Client: The target is an Lrp/AsnC ligand binding domain-containing protein, and the site mixes exposed hydrophobic side chains with charges of both signs. How does an antibody cover the greasy parts without stranding polar groups away from water?

The target sequence is: MESLEAYILVNTESGKLWKVAEEALKIPGVKMAHAVTGEYDVIAYAEFPSIQDLERIIRVFQLIEGVVRTHTSIAIPTRLSEEH

The starting antibody Fv is: VH: QVQLVESGGGVVRPGRSLRLSCAASGFTVSDYIMNWVRQAPGKGLEWVAYIGALEDETYYRDSVKGRFTISRDDSKNTLYLQMNSLRTEDTAVYYCARKDLDRSDDGIWLAGMDVWGLGTTVTVSS VL: DIVMTQSPLSLSVTPGEPASISCRSSQSLLINRGKSDLDWYLQKPGHSPQLLIYLASKRASGVPDRFSGSGSGTEYTLKISRVEAEDVGVYYCMQDRRSPYTFGQGTKLEIK

Structure prediction before any mutation:
């Protein structure tokens, strides 16, 4: 089945970033989750067959203890093109 | 103890507005996905709307979209359904319901609606 | 919209005997790991709905083990191994796979 992809960028409560990353990996569809430096605290990568599955993944994220905010970027496939 | 209690139902004419409230106790409304479900007299259950835990995700059934607004007030721990431009087909008992997570060995899943209120009756008639 | 179709629409059962209710969806409700976005609810006469089964086969807290759910894809079954008087009411399946979320028509269970 063809998959869509997204990055889910998460801000957490102080001291919760490792727990949130660990929990994120337990969400079906999430393939990678890392505690990161910078503007966000956790970045997750998910694969899913439809937008409705992404909505479910986001709904689960929002119920994880310590999650304050999520921002989701749906990947647009990179296309190799002839010379421009 | 975990409880949901709806209020604000009544009898109104078509085209009028009502605001339903759903007061929660024993848990914080903003930590859960909250739903409105209705049931017309003698009919089955019909999902109306939901609001996500971070309030940036709202969804509505098509027949109410643009007329109904789901919201919550965290200071009062209360979910609302603002119903404008009411029609006779909106006549129903309205329930609020909470959706939670299931944590198991094979993952974290959305569970079903595990807590329901008692319902409030809305009657829209000429 | 995903249409949910229940069968039968009513059942009359002698106490102590089993009951079985079917639910068919117009589209697959399958998600990861063989789970499905399918719930079962019971509405007892004069009461709010209560959750019995979620993810097609998981019992909600406090639900007796005589209730079980099974199925995958587009076909789902709720079974009650021994019906008791307190099981009277209307049973609904519901899909949570795709908005708008939809219920079956309901199956009324009565005691003979």
């Amino acid at each position: 089945m063809e998959s869509l992809e997204a990055y889910i960028l998460v801000n957490t409560e102080s001291g919760k970033l490792w727990k949130v990353a660990e929990e994120a990996l337990k969400i079906p569809g999430v393939k990678m989750a890392h505690a990161v430096t910078g503007e966000y605290d956790v970045i997750a990568y998910a694969e899913f067959p439809s937008i409705q599955d992404l909505e479910r993944i986001i709904r689960v994220f929002q119920l994880i203890e310590g999650v304050v905010r999520t921002h989701t970027s749906i990947a647009i496939p990179t296309r190799l093109s002839e010379e421009h | 103890q975990v409880q949901l209690v709806e209020s604000g139902g009544g009898v109104v004419r078509p085209g009028r507005s009502l605001r339903l409230s759903c007061a929660a106790s024993g848990f914080t409304v903003s930590d859960y996905i909250m739903n409105w479900v209705r049931q017309a007299p003698g009919k089955g259950l019909e999902w109306v709307a939901y609001i996500g835990a971070l309030e940036d995700e709202t969804y509505y059934r098509d027949s109410v979209k643009g007329r109904f607004t789901i919201s919550r007030d965290d200071s009062k721990n209360t979910l609302y359904l603002q119903m404008n431009s009411l029609r006779t087909e909106d006549t129903a008992v309205y329930y609020c319901a909470r959706k939670d997570l299931d944590r198991s060995d094979d993952g974290i899943w959305l569970a079903g609606m595990d807590v329901w209120g008692l319902g409030t009756t809305v009657t829209v008639s000429s | 919209d995903i249409v949910m179709t229940q069968s039968p629409l009513s059942l009359s059962v002698t106490p102590g005997e089993p009951a079985s209710i079917s639910c068919r969806s117009s589209q697959s409700l399958l998600i990861n790991r063989g789970k499905s976005d399918l719930d079962w609810y019971l509405q007892k006469p004069g009461h709010s709905p209560q959750l019995l089964i979620y993810l097609a086969s998981k019992r909600a807290s406090g639900v007796p083990d005589r209730f079980s759910g099974s199925g995958s894809g587009t076909e789902y079954t709720l079974k009650i191994s021994r019906v008791e008087a307190e099981d009277v009411g209307v049973y609904y399946c519901m899909q949570d796979r795709r908005s708008p979320y939809t219920f079956g028509q309901g199956t009324k269970l009565e005691i003979k």

Consultant: The site is mostly helical, with loops and a strand alongside. In the starting model, VH loops cover target Val60 and Leu63, while VL aspartates pair with target Arg56 and Arg59. Numbering runs sequentially along each chain, not by an antibody scheme. All structures and binding outcomes here are computational estimates, and none has been measured.

Client: What happens with VH Ile33 to Arg, in CDR-H1?

Consultant: That mutant is predicted to bind far more weakly. The isoleucine rests against target Arg59 and Leu63, whereas the arginine version yields no reliable complex. A long, positive side chain beside Arg59 probably brings both repulsion and crowding.

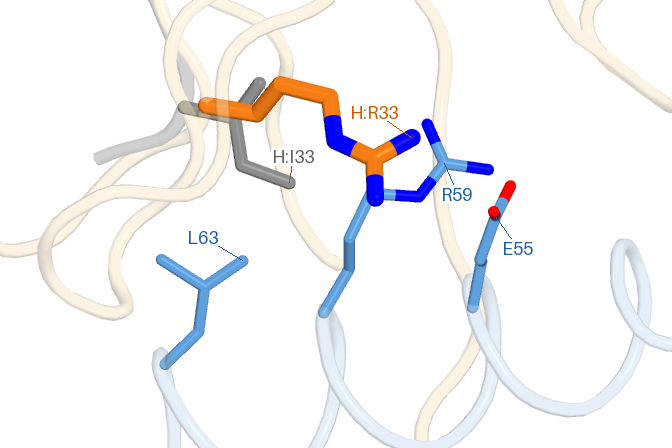
VH Ile33 to Arg, overlaid on the parent pose, with the old side chain gray, the new one orange, and target Glu55, Arg59 and Leu63 blue. The close-ups each come from a single predicted structure, whose polar contacts are dashed; some don't hold up in repeat predictions, and the text doesn't count them.

Client: And VH Asp31 to Tyr, in the same loop?

Consultant: Predicted binding is essentially unchanged. Aspartate only grazes target Leu63, and tyrosine does no more. The ring appears to find little to cover at this edge, so the parent sequence, meaning the best design so far, keeps its aspartate.

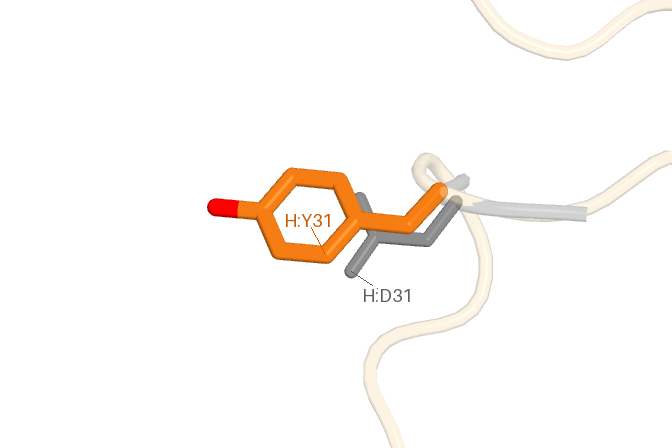
VH Asp31 to Tyr, with no target residue near enough to be drawn.

Client: How does VH Leu101 to Phe fare in CDR-H3?

Consultant: It is predicted to diminish binding sharply. Leucine nestles against target Val60 and Leu63, but the phenylalanine mutant cannot be placed with confidence. Both side chains are hydrophobic, which suggests a problem of shape: a broad, rigid ring may not fit where a branched chain does.

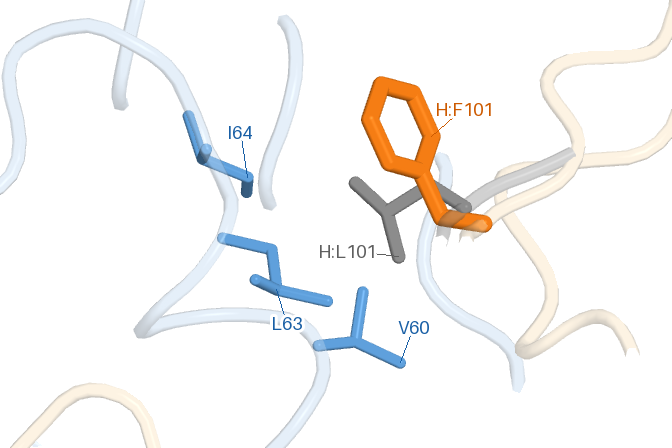
VH Leu101 to Phe, superimposed on the parent pose beside target Val60, Leu63 and Ile64.

Client: What about VL Asp37 to Ser, in CDR-L1?

Consultant: Much weaker binding is predicted. Aspartate forms a salt bridge with target Arg56, and with serine no dependable binding arrangement emerges. Lost charge compensation is a plausible cause, though the aspartate might also support the surrounding antibody loops.

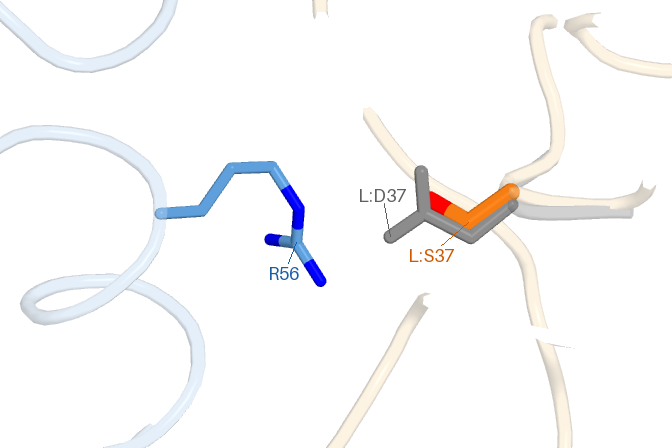
VL Asp37 to Ser, laid over the parent pose with target Arg56.

Client: Back in CDR-H3, what does VH Leu110 to Trp do?

Consultant: This mutation is predicted to diminish binding greatly. Leucine lies against target Arg56, Arg59 and Val60, along one face of a helix, where even the arginines offer hydrocarbon stems for packing. The mutant has no trustworthy pose to inspect, but the indole is probably too bulky for that space.

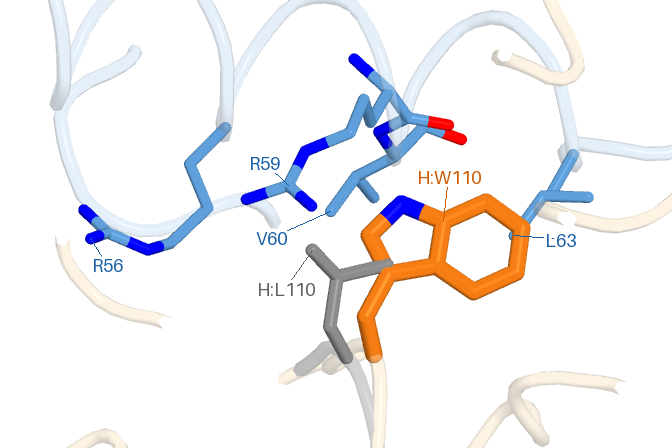
VH Leu110 to Trp, overlaid on the parent pose near target Arg56, Arg59, Val60 and Leu63.

Client: And VH Leu110 to Arg?

Consultant: It too is predicted to bind far more weakly. Leucine's packing gives way to an uncertain complex, perhaps because a positive charge would sit among target Arg56, Arg59 and Val60. Together, the two replacements suggest a need for a moderately sized, nonpolar side chain, and the leucine stays.

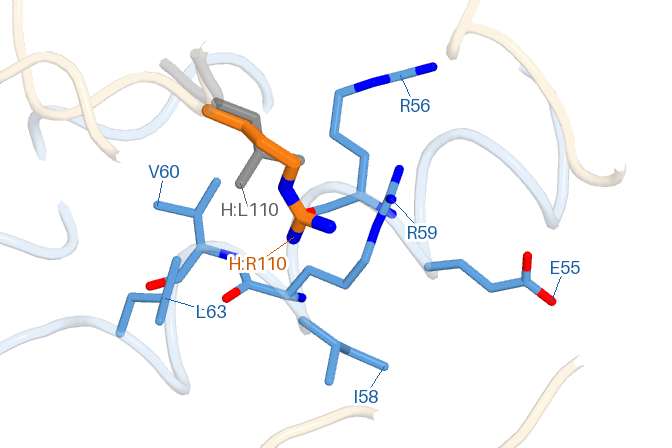
VH Leu110 to Arg, set on the parent pose with target residues including Arg56, Arg59, Val60 and Leu63.

Client: What comes of VH Asp56 to His, in CDR-H2?

Consultant: Predicted binding stays about level, and the mutation is not kept. Neither residue makes lasting contact with the target. Elsewhere, target Arg56 loses its packing with VH Leu110 and its salt bridge with VL Asp37. That bridge therefore seems dispensable here, so its loss may not fully explain the earlier serine result.

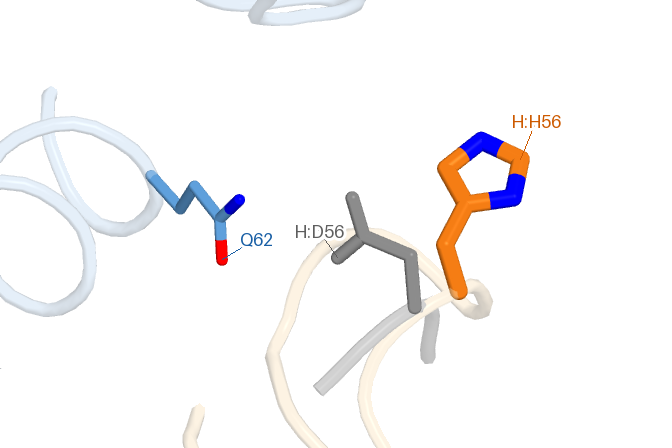
VH Asp56 to His, shown with target Gln62.

Client: How about VL Tyr101 to Ser, in CDR-L3?

Consultant: The mutant is expected to bind about as well as the parent sequence. Tyrosine just brushes target Arg59, and serine has no consistent contact. The ring seems to contribute little in this setting, but removing it gains nothing, so it remains.

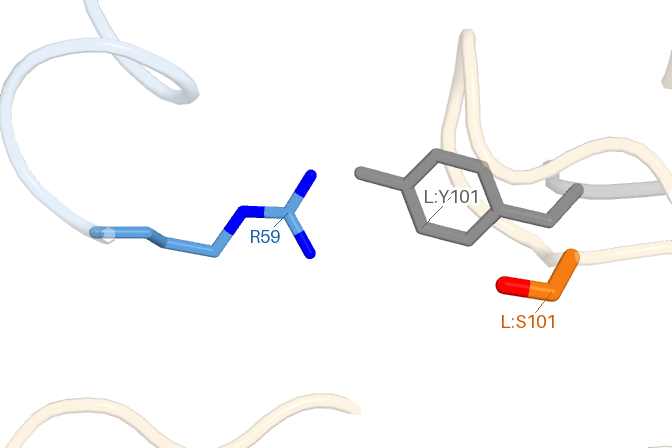
VL Tyr101 to Ser, shown with target Arg59.

Client: What is the effect of VH Asp100 to Val, in CDR-H3?

Consultant: There is no appreciable change in predicted binding. Aspartate makes only glancing contact with target Leu63, and valine does not engage the target steadily. Added hydrophobicity presumably helps only when it reaches a partner, and the parent sequence stands.

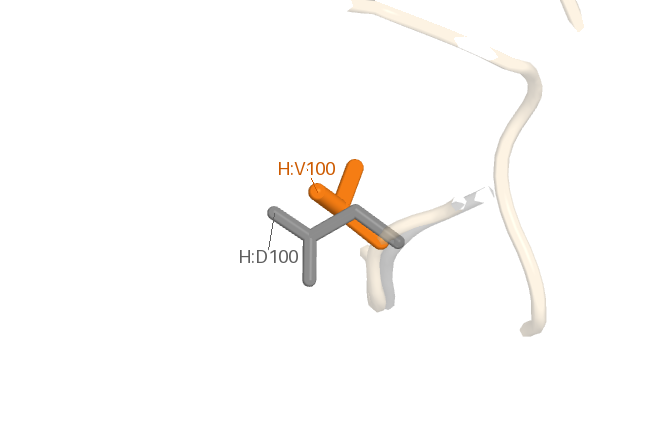
VH Asp100 to Val, with no target residue within drawing range.

Client: And VH Arg103 to Thr, further along that loop?

Consultant: That is predicted to diminish binding severely. Arginine makes a salt bridge to target Glu23, while the threonine mutant finds no convincing placement. Short, neutral threonine can supply neither the reach nor the charge, so this ion pair may help anchor CDR-H3.

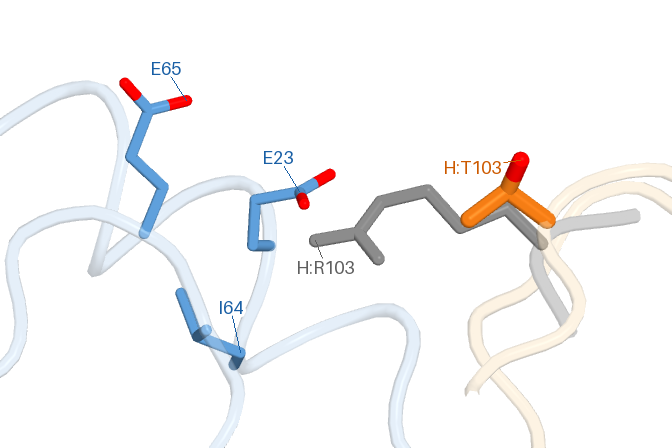
VH Arg103 to Thr, superimposed on the parent pose with target Glu23, Ile64 and Glu65.

Client: What does VH Ile33 to His give?

Consultant: This mutant is predicted to bind far more tightly, and it becomes the parent sequence. Histidine preserves isoleucine's packing against target Arg59 and Leu63, extends it to Gln62, and hydrogen-bonds to the backbone of Arg59. VH Leu110 does lose touch with target Arg56. Unlike arginine at this position, histidine is compact and mostly neutral, which probably lets it add a polar bond without repulsion.

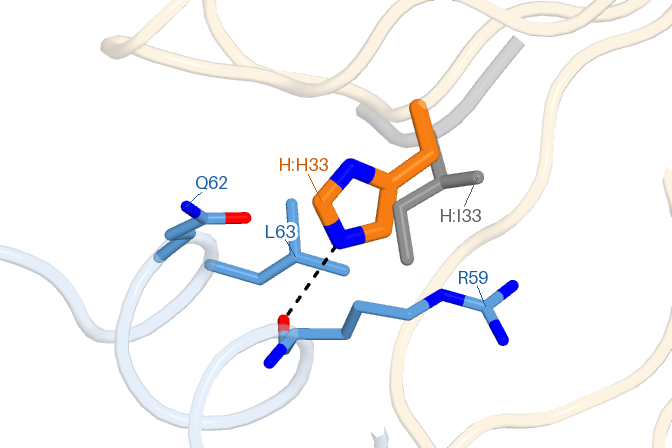
VH Ile33 to His beside target Arg59, Gln62 and Leu63.

Client: On that background, what about VH Leu54 to Lys, in CDR-H2?

Consultant: It is predicted to boost binding and is carried forward. In the parent sequence, leucine leans on target Gln62 and Val67. Lysine still packs against Gln62 and adds hydrogen bonds to the backbones of Gln62 and Ile64. The target helix gives way to a loop here, and its exposed carbonyl oxygens likely suit an ammonium group. Neighbouring VH Glu55 may contribute too, gaining a hydrogen bond to target Gln62 and packing with target Arg69 and Thr70.

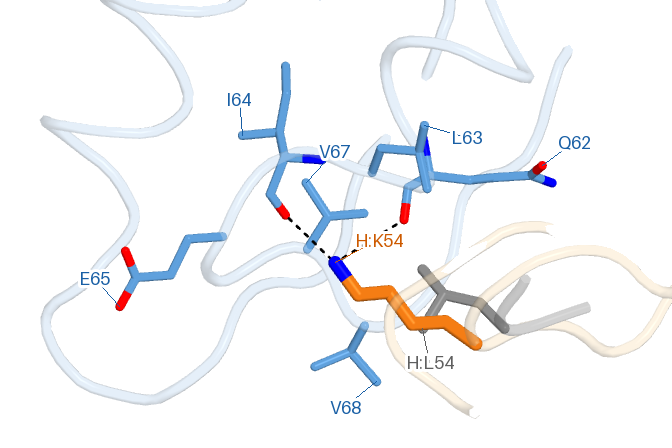
VH Leu54 to Lys with target residues including Gln62, Ile64 and Val67.

Client: And next door, VH Ala53 to His?

Consultant: The prediction is for much weaker binding. Histidine touches target Gln62 just as alanine does, but VH Lys54 loses its packing and its backbone hydrogen bonds. A new bond from VL Tyr101 to target Arg59 does not make up the difference. The larger residue seems to dislodge its neighbour, so alanine is retained.

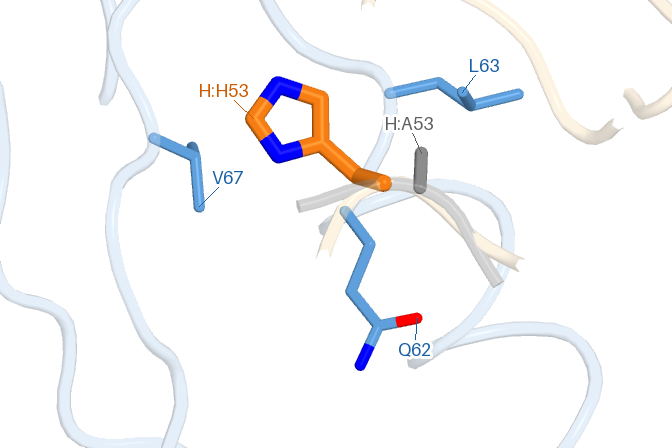
VH Ala53 to His near target Gln62, Leu63 and Val67.

Client: What follows from VH His33 to Ser?

Consultant: The mutation is predicted to diminish binding markedly. Histidine's backbone bond to target Arg59 and its packing along the helix dwindle to a faint contact with Leu63. VH Glu55 also loses its hydrogen bond to target Gln62. Polarity alone is apparently insufficient, since serine is too short to fill the space. Histidine stays.

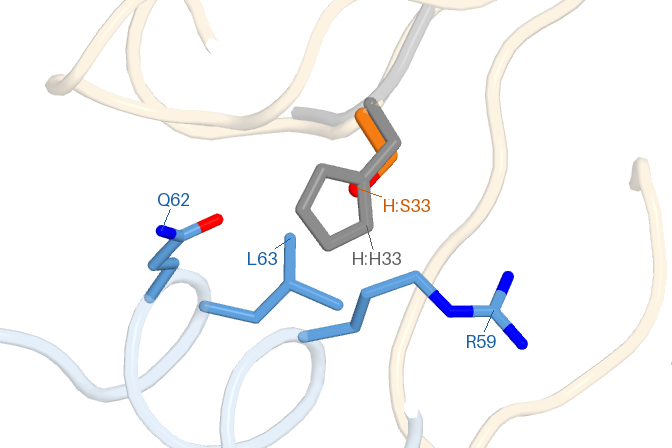
VH His33 to Ser beside target Arg59, Gln62 and Leu63.

Client: How does VH Lys99 to Gln, in CDR-H3, compare?

Consultant: It is predicted to bind more tightly, and glutamine joins the parent sequence. Lysine holds a positive charge close to target Arg59, whereas glutamine makes a hydrogen bond with that residue. The gain plausibly comes from both relieving repulsion and offering the arginine an acceptor, though this mutant cannot separate the two.

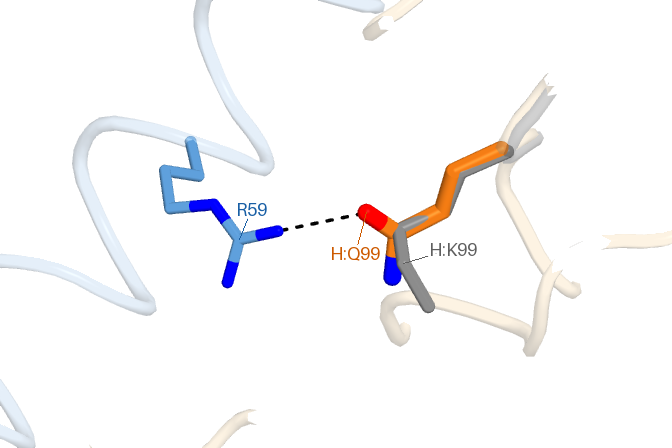
VH Lys99 to Gln next to target Arg59.

Client: What about VL Asn32 to Arg, in CDR-L1?

Consultant: Predicted binding is much the same, so asparagine remains. It packs against target Pro28 and hydrogen-bonds to Arg56. Arginine keeps the Pro28 contact, forms salt bridges with target Glu2 and Asp53, and bonds to the backbone of Glu47. However, it also approaches positive Arg56, and VL Arg97 loses its own bridge to target Asp53. The gains and costs appear to cancel.

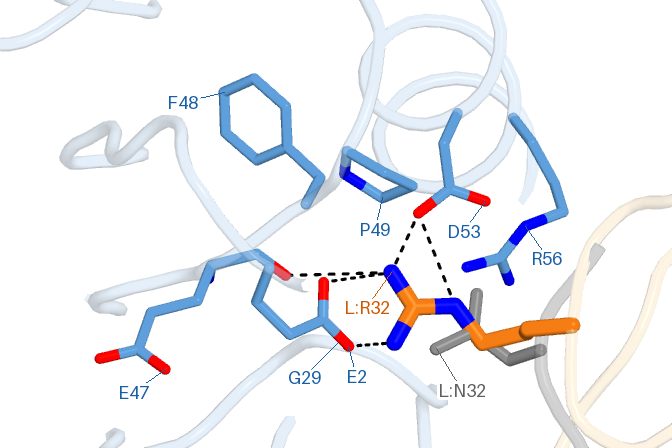
VL Asn32 to Arg among target residues including Glu2, Glu47, Asp53 and Arg56.

Client: And VH Ala53 to Leu?

Consultant: That mutant is predicted to bind far more weakly. Alanine tucks against target Gln62, but leucine leaves the complex without a credible pose. With polar histidine and nonpolar leucine both faring poorly here, size is the likeliest constraint.

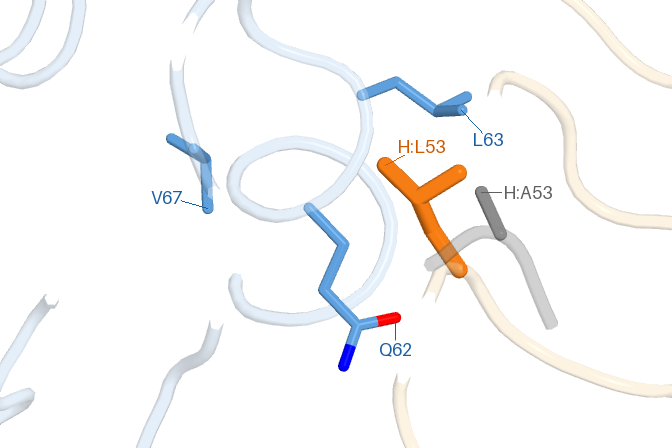
VH Ala53 to Leu near target Gln62, Leu63 and Val67.

Client: Which design ranks highest overall?

Consultant: The one combining VH Ile33 to His, VH Leu54 to Lys and VH Lys99 to Gln. It is predicted to bind far more tightly than the starting antibody, and its interface is modelled with confidence.

Its sequence is: VH: QVQLVESGGGVVRPGRSLRLSCAASGFTVSDYHMNWVRQAPGKGLEWVAYIGAKEDETYYRDSVKGRFTISRDDSKNTLYLQMNSLRTEDTAVYYCARQDLDRSDDGIWLAGMDVWGLGTTVTVSS VL: DIVMTQSPLSLSVTPGEPASISCRSSQSLLINRGKSDLDWYLQKPGHSPQLLIYLASKRASGVPDRFSGSGSGTEYTLKISRVEAEDVGVYYCMQDRRSPYTFGQGTKLEIK

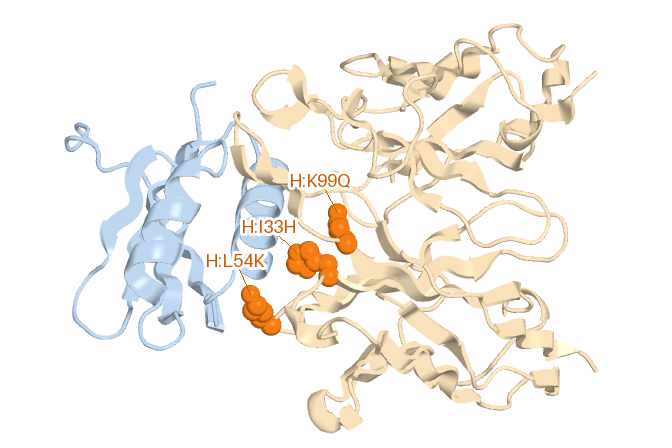
The whole final complex, with the target pale blue, the antibody pale orange and the side chains that differ from the start as orange spheres.

Client: So what does this target want from a binder?

Consultant: The predictions favor a closely fitted hydrophobic centre with specific polar partners around it. VH Leu101, Ile108 and Leu110 cover the patch formed by target Val60 and Leu63, while VH Trp109 rests on target Pro28. Target Arg59 is best met by neutral or acidic partners, here VH Tyr50, VH Gln99 and VL Asp96.

They also favor reaching the target's backbone, with a compact polar ring at VH position 33 and a long hydrogen-bond donor at VH position 54, whose lysine bonds to target Gln62, Ile64 and Val67 in the final model. VH Arg103 is worth keeping opposite target Glu23. So is VL Asp37, although the final contacts do not explain its importance.

The mutations to avoid, on these predictions, are those that enlarge VH Ala53, shrink VH His33, put aromatic bulk in place of VH Leu101 or Leu110, or bring positive charge near target Arg59. Changes at the rim offer little predicted benefit, even when they add contacts.